# Designing a nanobody against ribosomal protein bS20

The target, bacterial small ribosomal subunit protein bS20: MANIKSQIKRNRQNEKRRLRNRTVRGTARTAVNNARKVVETGKPESKEAVMKAISMLDKAAEKGVIHKNNAARRKSRLMKHLAALTGKSE

The starting binder, a nanobody (VHH): QVQLQESGGGLVQPGGSLRLSCAASGSGFRIIETGWYRQTPGNQRELVATINKLGELRYADSLKGRFTISRENAENTVYLQMNSLKPEDTAIYYCKYAVAYSSDDFRGYWGQGTQVTVSS

In silico complex, binder last:
Amino acid sequence: MANIKSQIKRNRQNEKRRLRNRTVRGTARTAVNNARKVVETGKPESKEAVMKAISMLDKAAEKGVIHKNNAARRKSRLMKHLAALTGKSE
Amino acid sequence: QVQLQESGGGLVQPGGSLRLSCAASGSGFRIIETGWYRQTPGNQRELVATINKLGELRYADSLKGRFTISRENAENTVYLQMNSLKPEDTAIYYCKYAVAYSSDDFRGYWGQGTQVTVSS
């Protein structure tokens, strides 16, 4: 059984980790939401917004804040929506 | 499912004009963006002009001033007015619709293409 000092240190470390995770997750969510909004209206910055969201999802997955399968699914959806908009025949 | 009907292509002399049209049929979707692209043999399809949901227009830089895109929302139809046509405008012209069936279901549809030939 951990002593009281060990429990206090563990609690402080857990709180720091929780705040970091919240920030990383929030940044990725904001970038994804912006990319969806921009693509849905057909704005010219759609490609840049999607690439930024993909970058944030990759960072969140790399840090273990979201599961890599979740990140992959969200990236795939964004790229599919962008492809519907861009009109490139690739 | 969206079906596209293109018309208005053909043979024209240099300096002439053509008006392309593309009507989209079907229901249950919102138009995000529509426009025109063109393709010559051995090359990738290139942008000609688009109009998005907000009415914002985009043209290829080299075509600005000669070509005008417009749309008729009540008929789900997009038009390309091509003036002062040059032999280098010879290509297959494709209309494209980007549509949303829902917030998570976006699709792109291409017309079958219509040939525009500008012959001196």
């Amino acid at each position: 059984m951990a002593n009281i000092k060990s429990q206090i240190k563990r609690n402080r470390q857990n709180e720091k980790r929780r705040l970091r995770n919240r920030t990383v997750r929030g940044t990725a969510r904001t970038a994804v939401n912006n990319a969806r909004k921009v693509v849905e209206t057909g704005k010219p910055e759609s490609k840049e917004a999607v690439m930024k969201a993909i970058s944030m999802l990759d960072k969140a997955a790399e840090k273990g804040v979201i599961h890599k399968n979740n990140a992959a699914r969200r990236k795939s959806r964004l790229m599919k929506h962008l492809a519907a908009l861009t009109g490139k025949s690739e | 499912q969206v079906q596209l009907q293109e018309s208005g292509g053909g043979l024209v002399q240099p300096g002439g004009s053509l008006r392309l049209s593309c009507a989209a049929s079907g229901s249950g979707f919102r138009i995000i963006e529509t426009g025109w692209y063109r393709q010559t043999p051995g090359n990738q399809r290139e942008l000609v002009a688009t109009i998005n949901k907000l009415g914002e227009l985009r043209y290829a830089d080299s075509l600005k001033g000669r070509f005008t895109i417009s749309r008729e929302n009540a008929e789900n139809t997009v038009y390309l007015q091509m003036n002062s046509l040059k032999p280098e405008d010879t290509a297959i012209y494709y209309c494209k619709y980007a549509v949303a069936y829902s917030s998570d279901d976006f699709r792109g549809y291409w017309g079958q293409g219509t040939q525009v030939t500008v012959s001196s």

The site spans the target's helical residues Arg36, Val39 to Thr41, Arg77, His81 and Ala83 to Thr86, plus the loop stretches Gly42 to Pro44 and Gly87 to Glu90. Numbering is sequential along each chain, with no antibody scheme.

All structures and outcomes here are computed, not measured: each effect comes from comparing how predicted interfaces score. The starting binder serves as the current lead until a mutant scores above it.

## 1. Lys53→Arg

Lys53→Arg, in CDR2, scores about level with the current lead and is not kept. Both long, positive side chains rest against target Thr41. Arginine adds a backbone hydrogen bond there, while binder Arg30 loses its salt bridge to target Glu40.

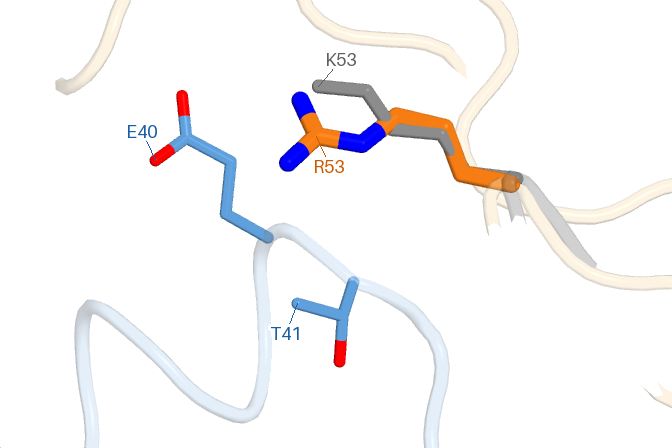
Lys53→Arg near target Glu40 and Thr41, with the old side chain gray, the new one orange and target residues blue. Here and below, any dashes link polar atoms that lie close in one sampled model; the text counts only contacts that most of the models share.

## 2. Ser103→Phe

Ser103→Phe, in CDR3, scores below the current lead. Serine only grazes target Arg36 and His81, and phenylalanine yields no reliable placement. A large ring may fit poorly at this polar edge.

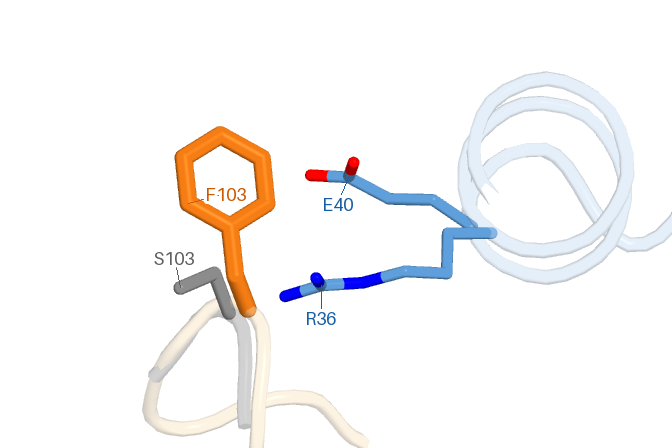
Ser103→Phe with target Arg36 and Glu40.

## 3. Leu54→Trp + Ala98→Lys

The mutant Leu54→Trp + Ala98→Lys falls far below the current lead. In CDR2, Leu54 brushes target Thr41 and Lys43; in CDR3, Ala98 sits against target Leu85. The mutant's docking is uncertain, and either the added bulk or a charge beside leucine could be responsible.

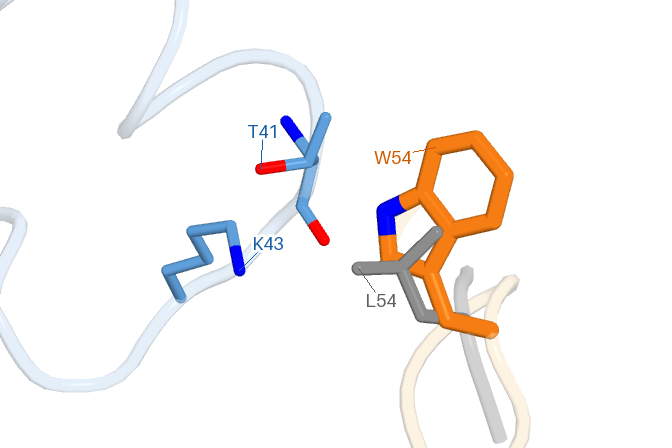
Leu54→Trp laid onto the earlier pose, with target Thr41 and Lys43.

## 4. Ser103→His + Phe106→Trp

Ser103→His + Phe106→Trp, both in CDR3, scores below the current lead. Phe106 lies against target Val39, Glu40 and His81, but the mutant has no dependable pose. Both side chains grow, so crowding is plausible at either position.

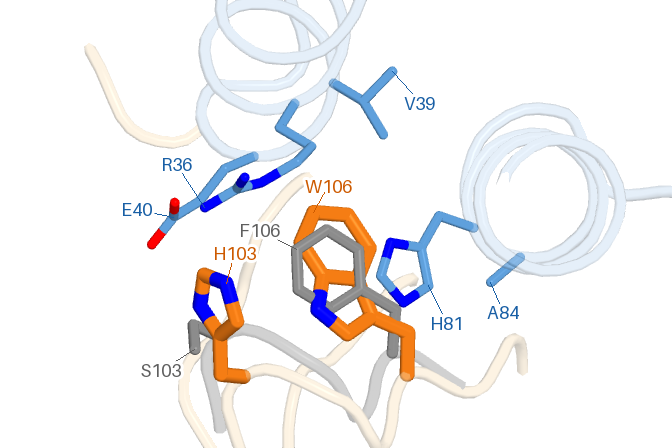
Ser103→His + Phe106→Trp with target Arg36, Val39, Glu40, His81 and Ala84.

## 5. Glu33→Thr + Asp105→Gly

Glu33→Thr + Asp105→Gly roughly ties the current lead and is set aside. The shorter CDR1 residue 33 trades target Leu85 for Gly42, while CDR3 residue 105 still only skims target His81. Among other shifts, binder Lys53 gains a salt bridge to target Glu40 and binder Asp104 loses its bridge to target Arg36. Gains and losses apparently cancel.

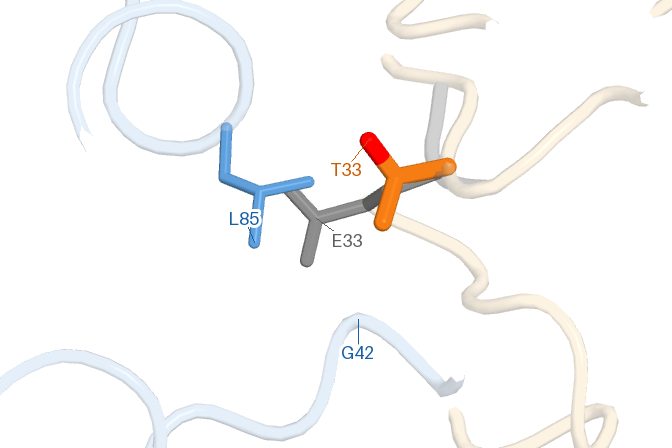
Glu33→Thr with target Gly42 and Leu85.

## 6. Ile32→Asn

With Ile32→Asn in CDR1, the mutant scores far below the current lead and cannot be placed with confidence. Isoleucine lightly touches target Val39 to Gly42 and Leu85. Its branched, nonpolar shape may fill this space or support the loop as a polar amide cannot.

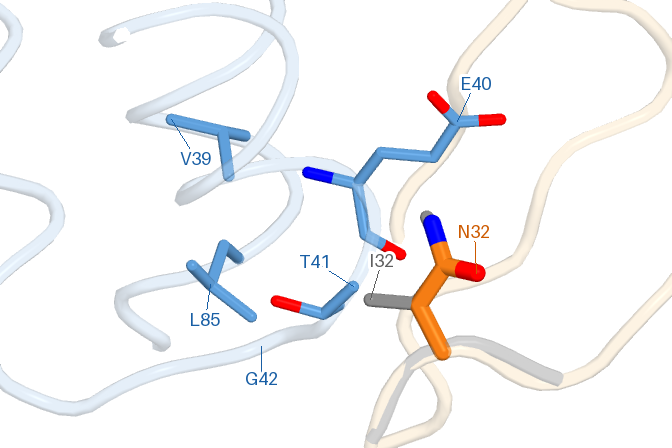
Ile32→Asn laid onto the earlier pose, with target Val39 to Gly42 and Leu85.

## 7. Asp105→Asn

Asp105→Asn scores much like the current lead, which stays. Either residue has only glancing contact with target His81, so this charge seems dispensable. Elsewhere, binder Leu54 gains contact with target Lys43 and binder Arg30 loses its salt bridge.

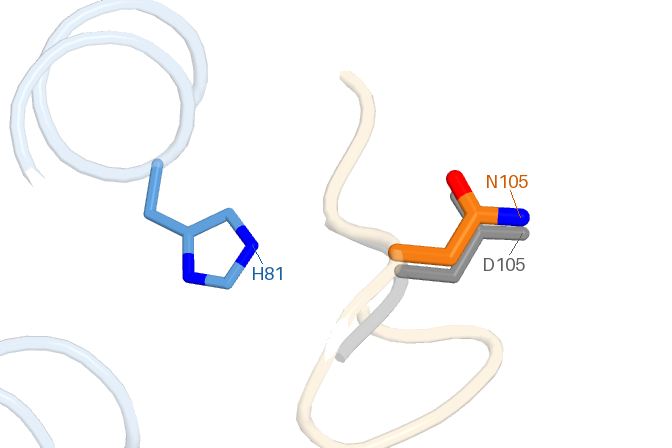
Asp105→Asn beside target His81.

## 8. Glu33→Gln + Tyr101→Leu

Glu33→Gln + Tyr101→Leu scores above the current lead and replaces it. Glutamine keeps glutamate's contact with target Leu85 and adds a hydrogen bond to the backbone of target Gly42; its amide can donate such bonds, unlike a carboxylate. CDR3 residue 101 makes no consistent target contact before or after, but neither change is tested alone, so the credit cannot be assigned.

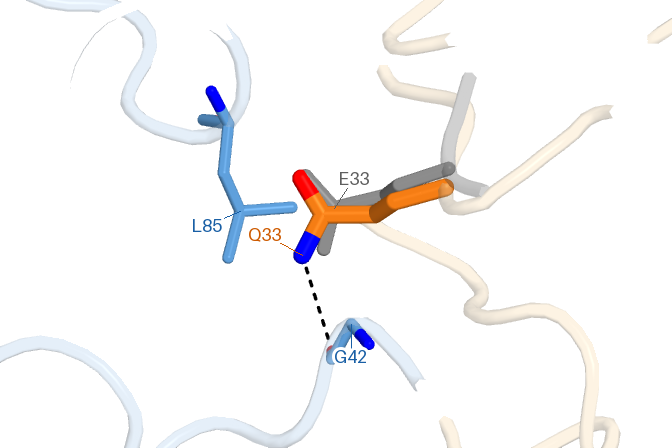
Glu33→Gln with target Gly42 and Leu85.

## 9. Ala98→Gly

Ala98→Gly lands below the current lead. Alanine's methyl group rests on target Leu85, whereas glycine hardly reaches it. Binder Gln33 and Lys96 also lose their contacts with that leucine. Although new contacts form nearby, the small nonpolar filler seems to matter.

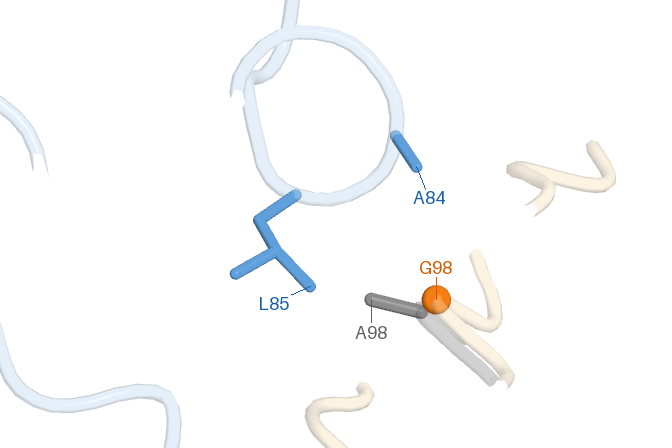
Ala98→Gly with target Ala84 and Leu85.

## 10. Asn52→Leu

Asn52→Leu, in CDR2, scores below the current lead. Leucine lies against target Gly42 and Lys43 but cannot reproduce asparagine's hydrogen bond to the Gly42 backbone. Binder Lys53 and Leu54 also come away from target Thr41, suggesting that this bond positions the loop.

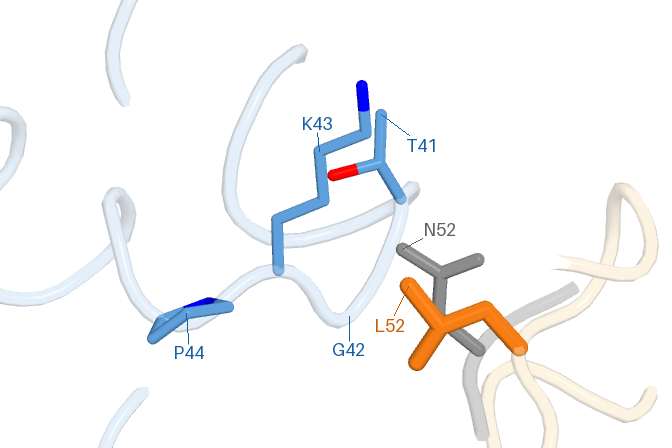
Asn52→Leu with target Thr41 to Pro44.

## 11. Leu54→Lys

Leu54→Lys drops far below the current lead. Leucine now sits against target Thr41, and the lysine mutant has no trustworthy pose. Losing nonpolar contact and bringing a positive charge near target Lys43 may both hurt.

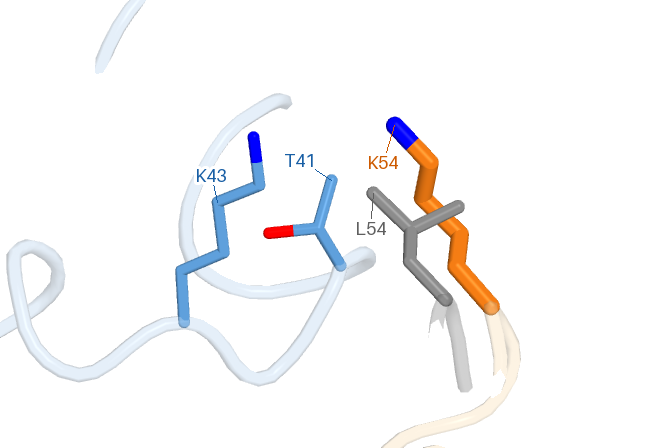
Leu54→Lys with target Thr41 and Lys43.

## 12. Phe106→His

Phe106→His scores above the current lead and is carried forward. The smaller ring keeps contact with target Glu40 and His81 but gives up Val39. Binder Leu54 gains target Lys43, while binder Gln33 loses its bond to target Gly42. A polar ring may suit these polar neighbours better, though the contacts do not settle it.

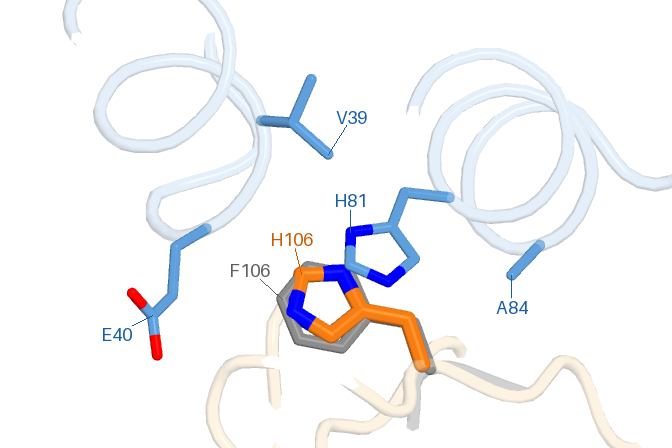
Phe106→His with target Val39, Glu40, His81 and Ala84.

## 13. His106→Thr

His106→Thr comes in far below the current lead, with its placement left uncertain. Threonine is polar too, but short and branched, so spanning target Glu40 and His81 probably takes the reach of a flat ring.

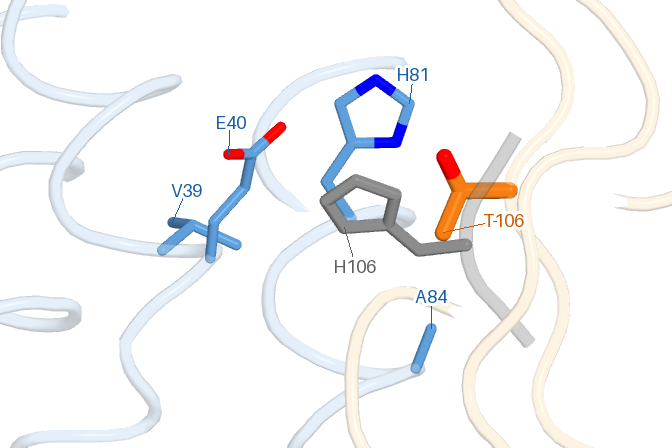
His106→Thr with target Val39, Glu40, His81 and Ala84.

## 14. Asp104→Glu + Arg107→Gly

Together, the CDR3 changes Asp104→Glu + Arg107→Gly score below the current lead. Glutamate preserves aspartate's salt bridges to target Arg36 and Arg77 and its backbone hydrogen bond to target His81, but no longer nestles against Arg77. Residue 107 stays in faint contact with target Ala84. The longer acid or a looser loop could explain the decline.

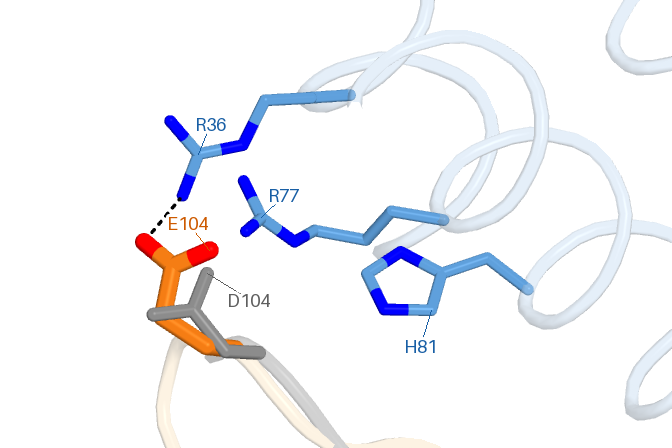
Asp104→Glu with target Arg36, Arg77 and His81.

## 15. Gly108→Tyr

Gly108→Tyr, in CDR3, scores far below the current lead. Glycine just grazes target Ala84, and tyrosine gives no convincing pose. There is probably too little room for a ring against this helix.

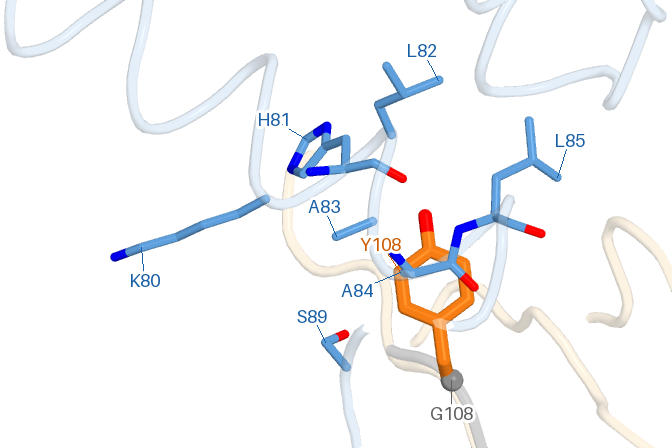
Gly108→Tyr laid onto the earlier pose, with target Lys80 to Leu85 and Ser89.

## 16. Ile32→Met

Ile32→Met scores below the current lead. Both residues lie against target Glu40, but binder Leu54 loses target Thr41 and binder Glu56 loses its salt bridge to target Lys43. Nonpolar character alone seems insufficient; isoleucine's branching may help hold CDR2 in place.

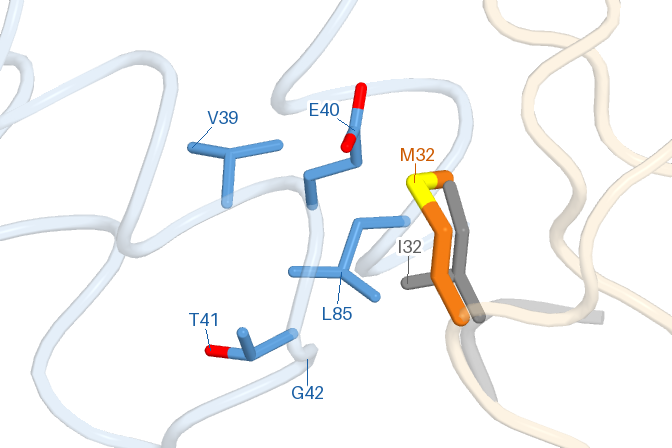
Ile32→Met with target Val39 to Gly42 and Leu85.

## 17. Asp105→Pro

Asp105→Pro puts the mutant far below the current lead. Proline settles against target Lys80 and other new contacts appear, but binder Asp104 loses its backbone bond to target His81, binder Lys96 its bond to target Leu85, and binder Glu56 its salt bridge. Since this position tolerates asparagine, proline's rigid backbone is the likely problem.

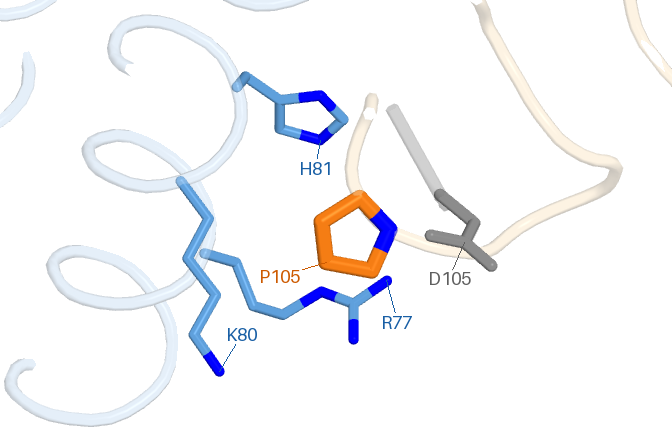
Asp105→Pro with target Arg77, Lys80 and His81.

## 18. Gly108→Ser

Gly108→Ser scores above the current lead and takes its place. Serine turns a glancing touch on target Ala84 into close contact, apparently filling a gap too small for tyrosine. Binder Lys96 gains a hydrogen bond to the backbone of target Gly87. In the framework, Arg45 forms a salt bridge with target Glu90, and Trp110 shifts from target Gly87 to Lys88.

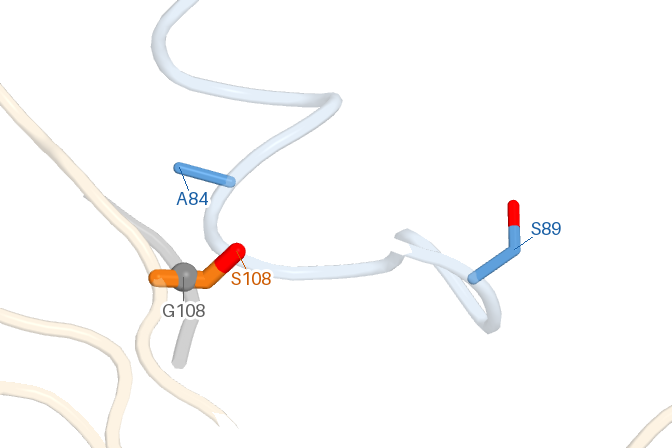
Gly108→Ser with target Ala84 and Ser89.

## 19. Arg107→Ile

Arg107→Ile scores far below the current lead. Neither residue does more than brush target Ala84, so direct contact explains little. Binder Asp105 gains a salt bridge to target Arg77, but the Arg45 bridge and the Lys96 bond to target Gly87 disappear. Arginine may support the loop's shape.

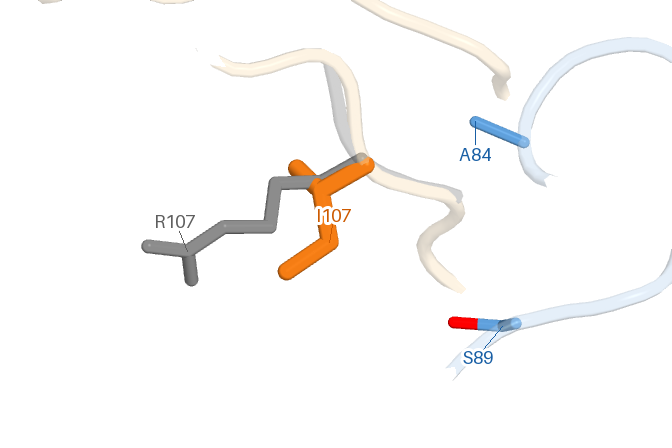
Arg107→Ile with target Ala84 and Ser89.

## What this target wants

The best design is mutant 18, carrying Glu33→Gln + Tyr101→Leu + Phe106→His + Gly108→Ser. It scores far above the start, and its interface is predicted with confidence.

Its sequence: QVQLQESGGGLVQPGGSLRLSCAASGSGFRIIQTGWYRQTPGNQRELVATINKLGELRYADSLKGRFTISRENAENTVYLQMNSLKPEDTAIYYCKYAVALSSDDHRSYWGQGTQVTVSS

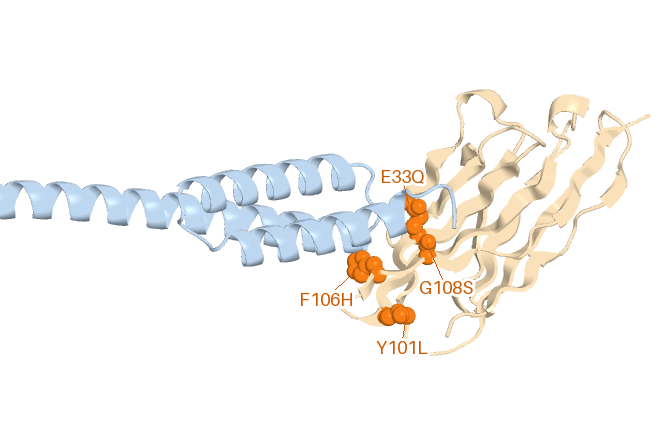
The final complex, with the target pale blue, the binder pale orange and side chains that differ from the start as orange spheres.

The predictions favor complementary charges: binder Asp104 at target Arg36 and Arg77, Arg30 at target Glu40, Glu56 at target Lys43, and framework Arg45 at target Glu90. They also favor hydrogen-bond donors for the target's exposed backbone, with binder Asn52 at Gly42, Gln33 at Leu85, and Lys96 at Ala84, Leu85 and Gly87.

Between these polar anchors, side chains of the right size do best. The binder's branched Ile32 meets target Glu40, its Leu54 meets Thr41 and Lys43, and its His106 ring meets His81. The small binder residues Ala98 and Ser108 suit target Leu85 and Ala84, while framework Tyr37 and Trp110 cover the target's tail.

In the binder, the predictions argue against large rings at 103 or 108, asparagine or methionine at 32, leucine at 52, lysine at 54, glycine at 98, proline at 105 and threonine at 106. They also favor keeping Arg107, even though it has little direct contact with the target.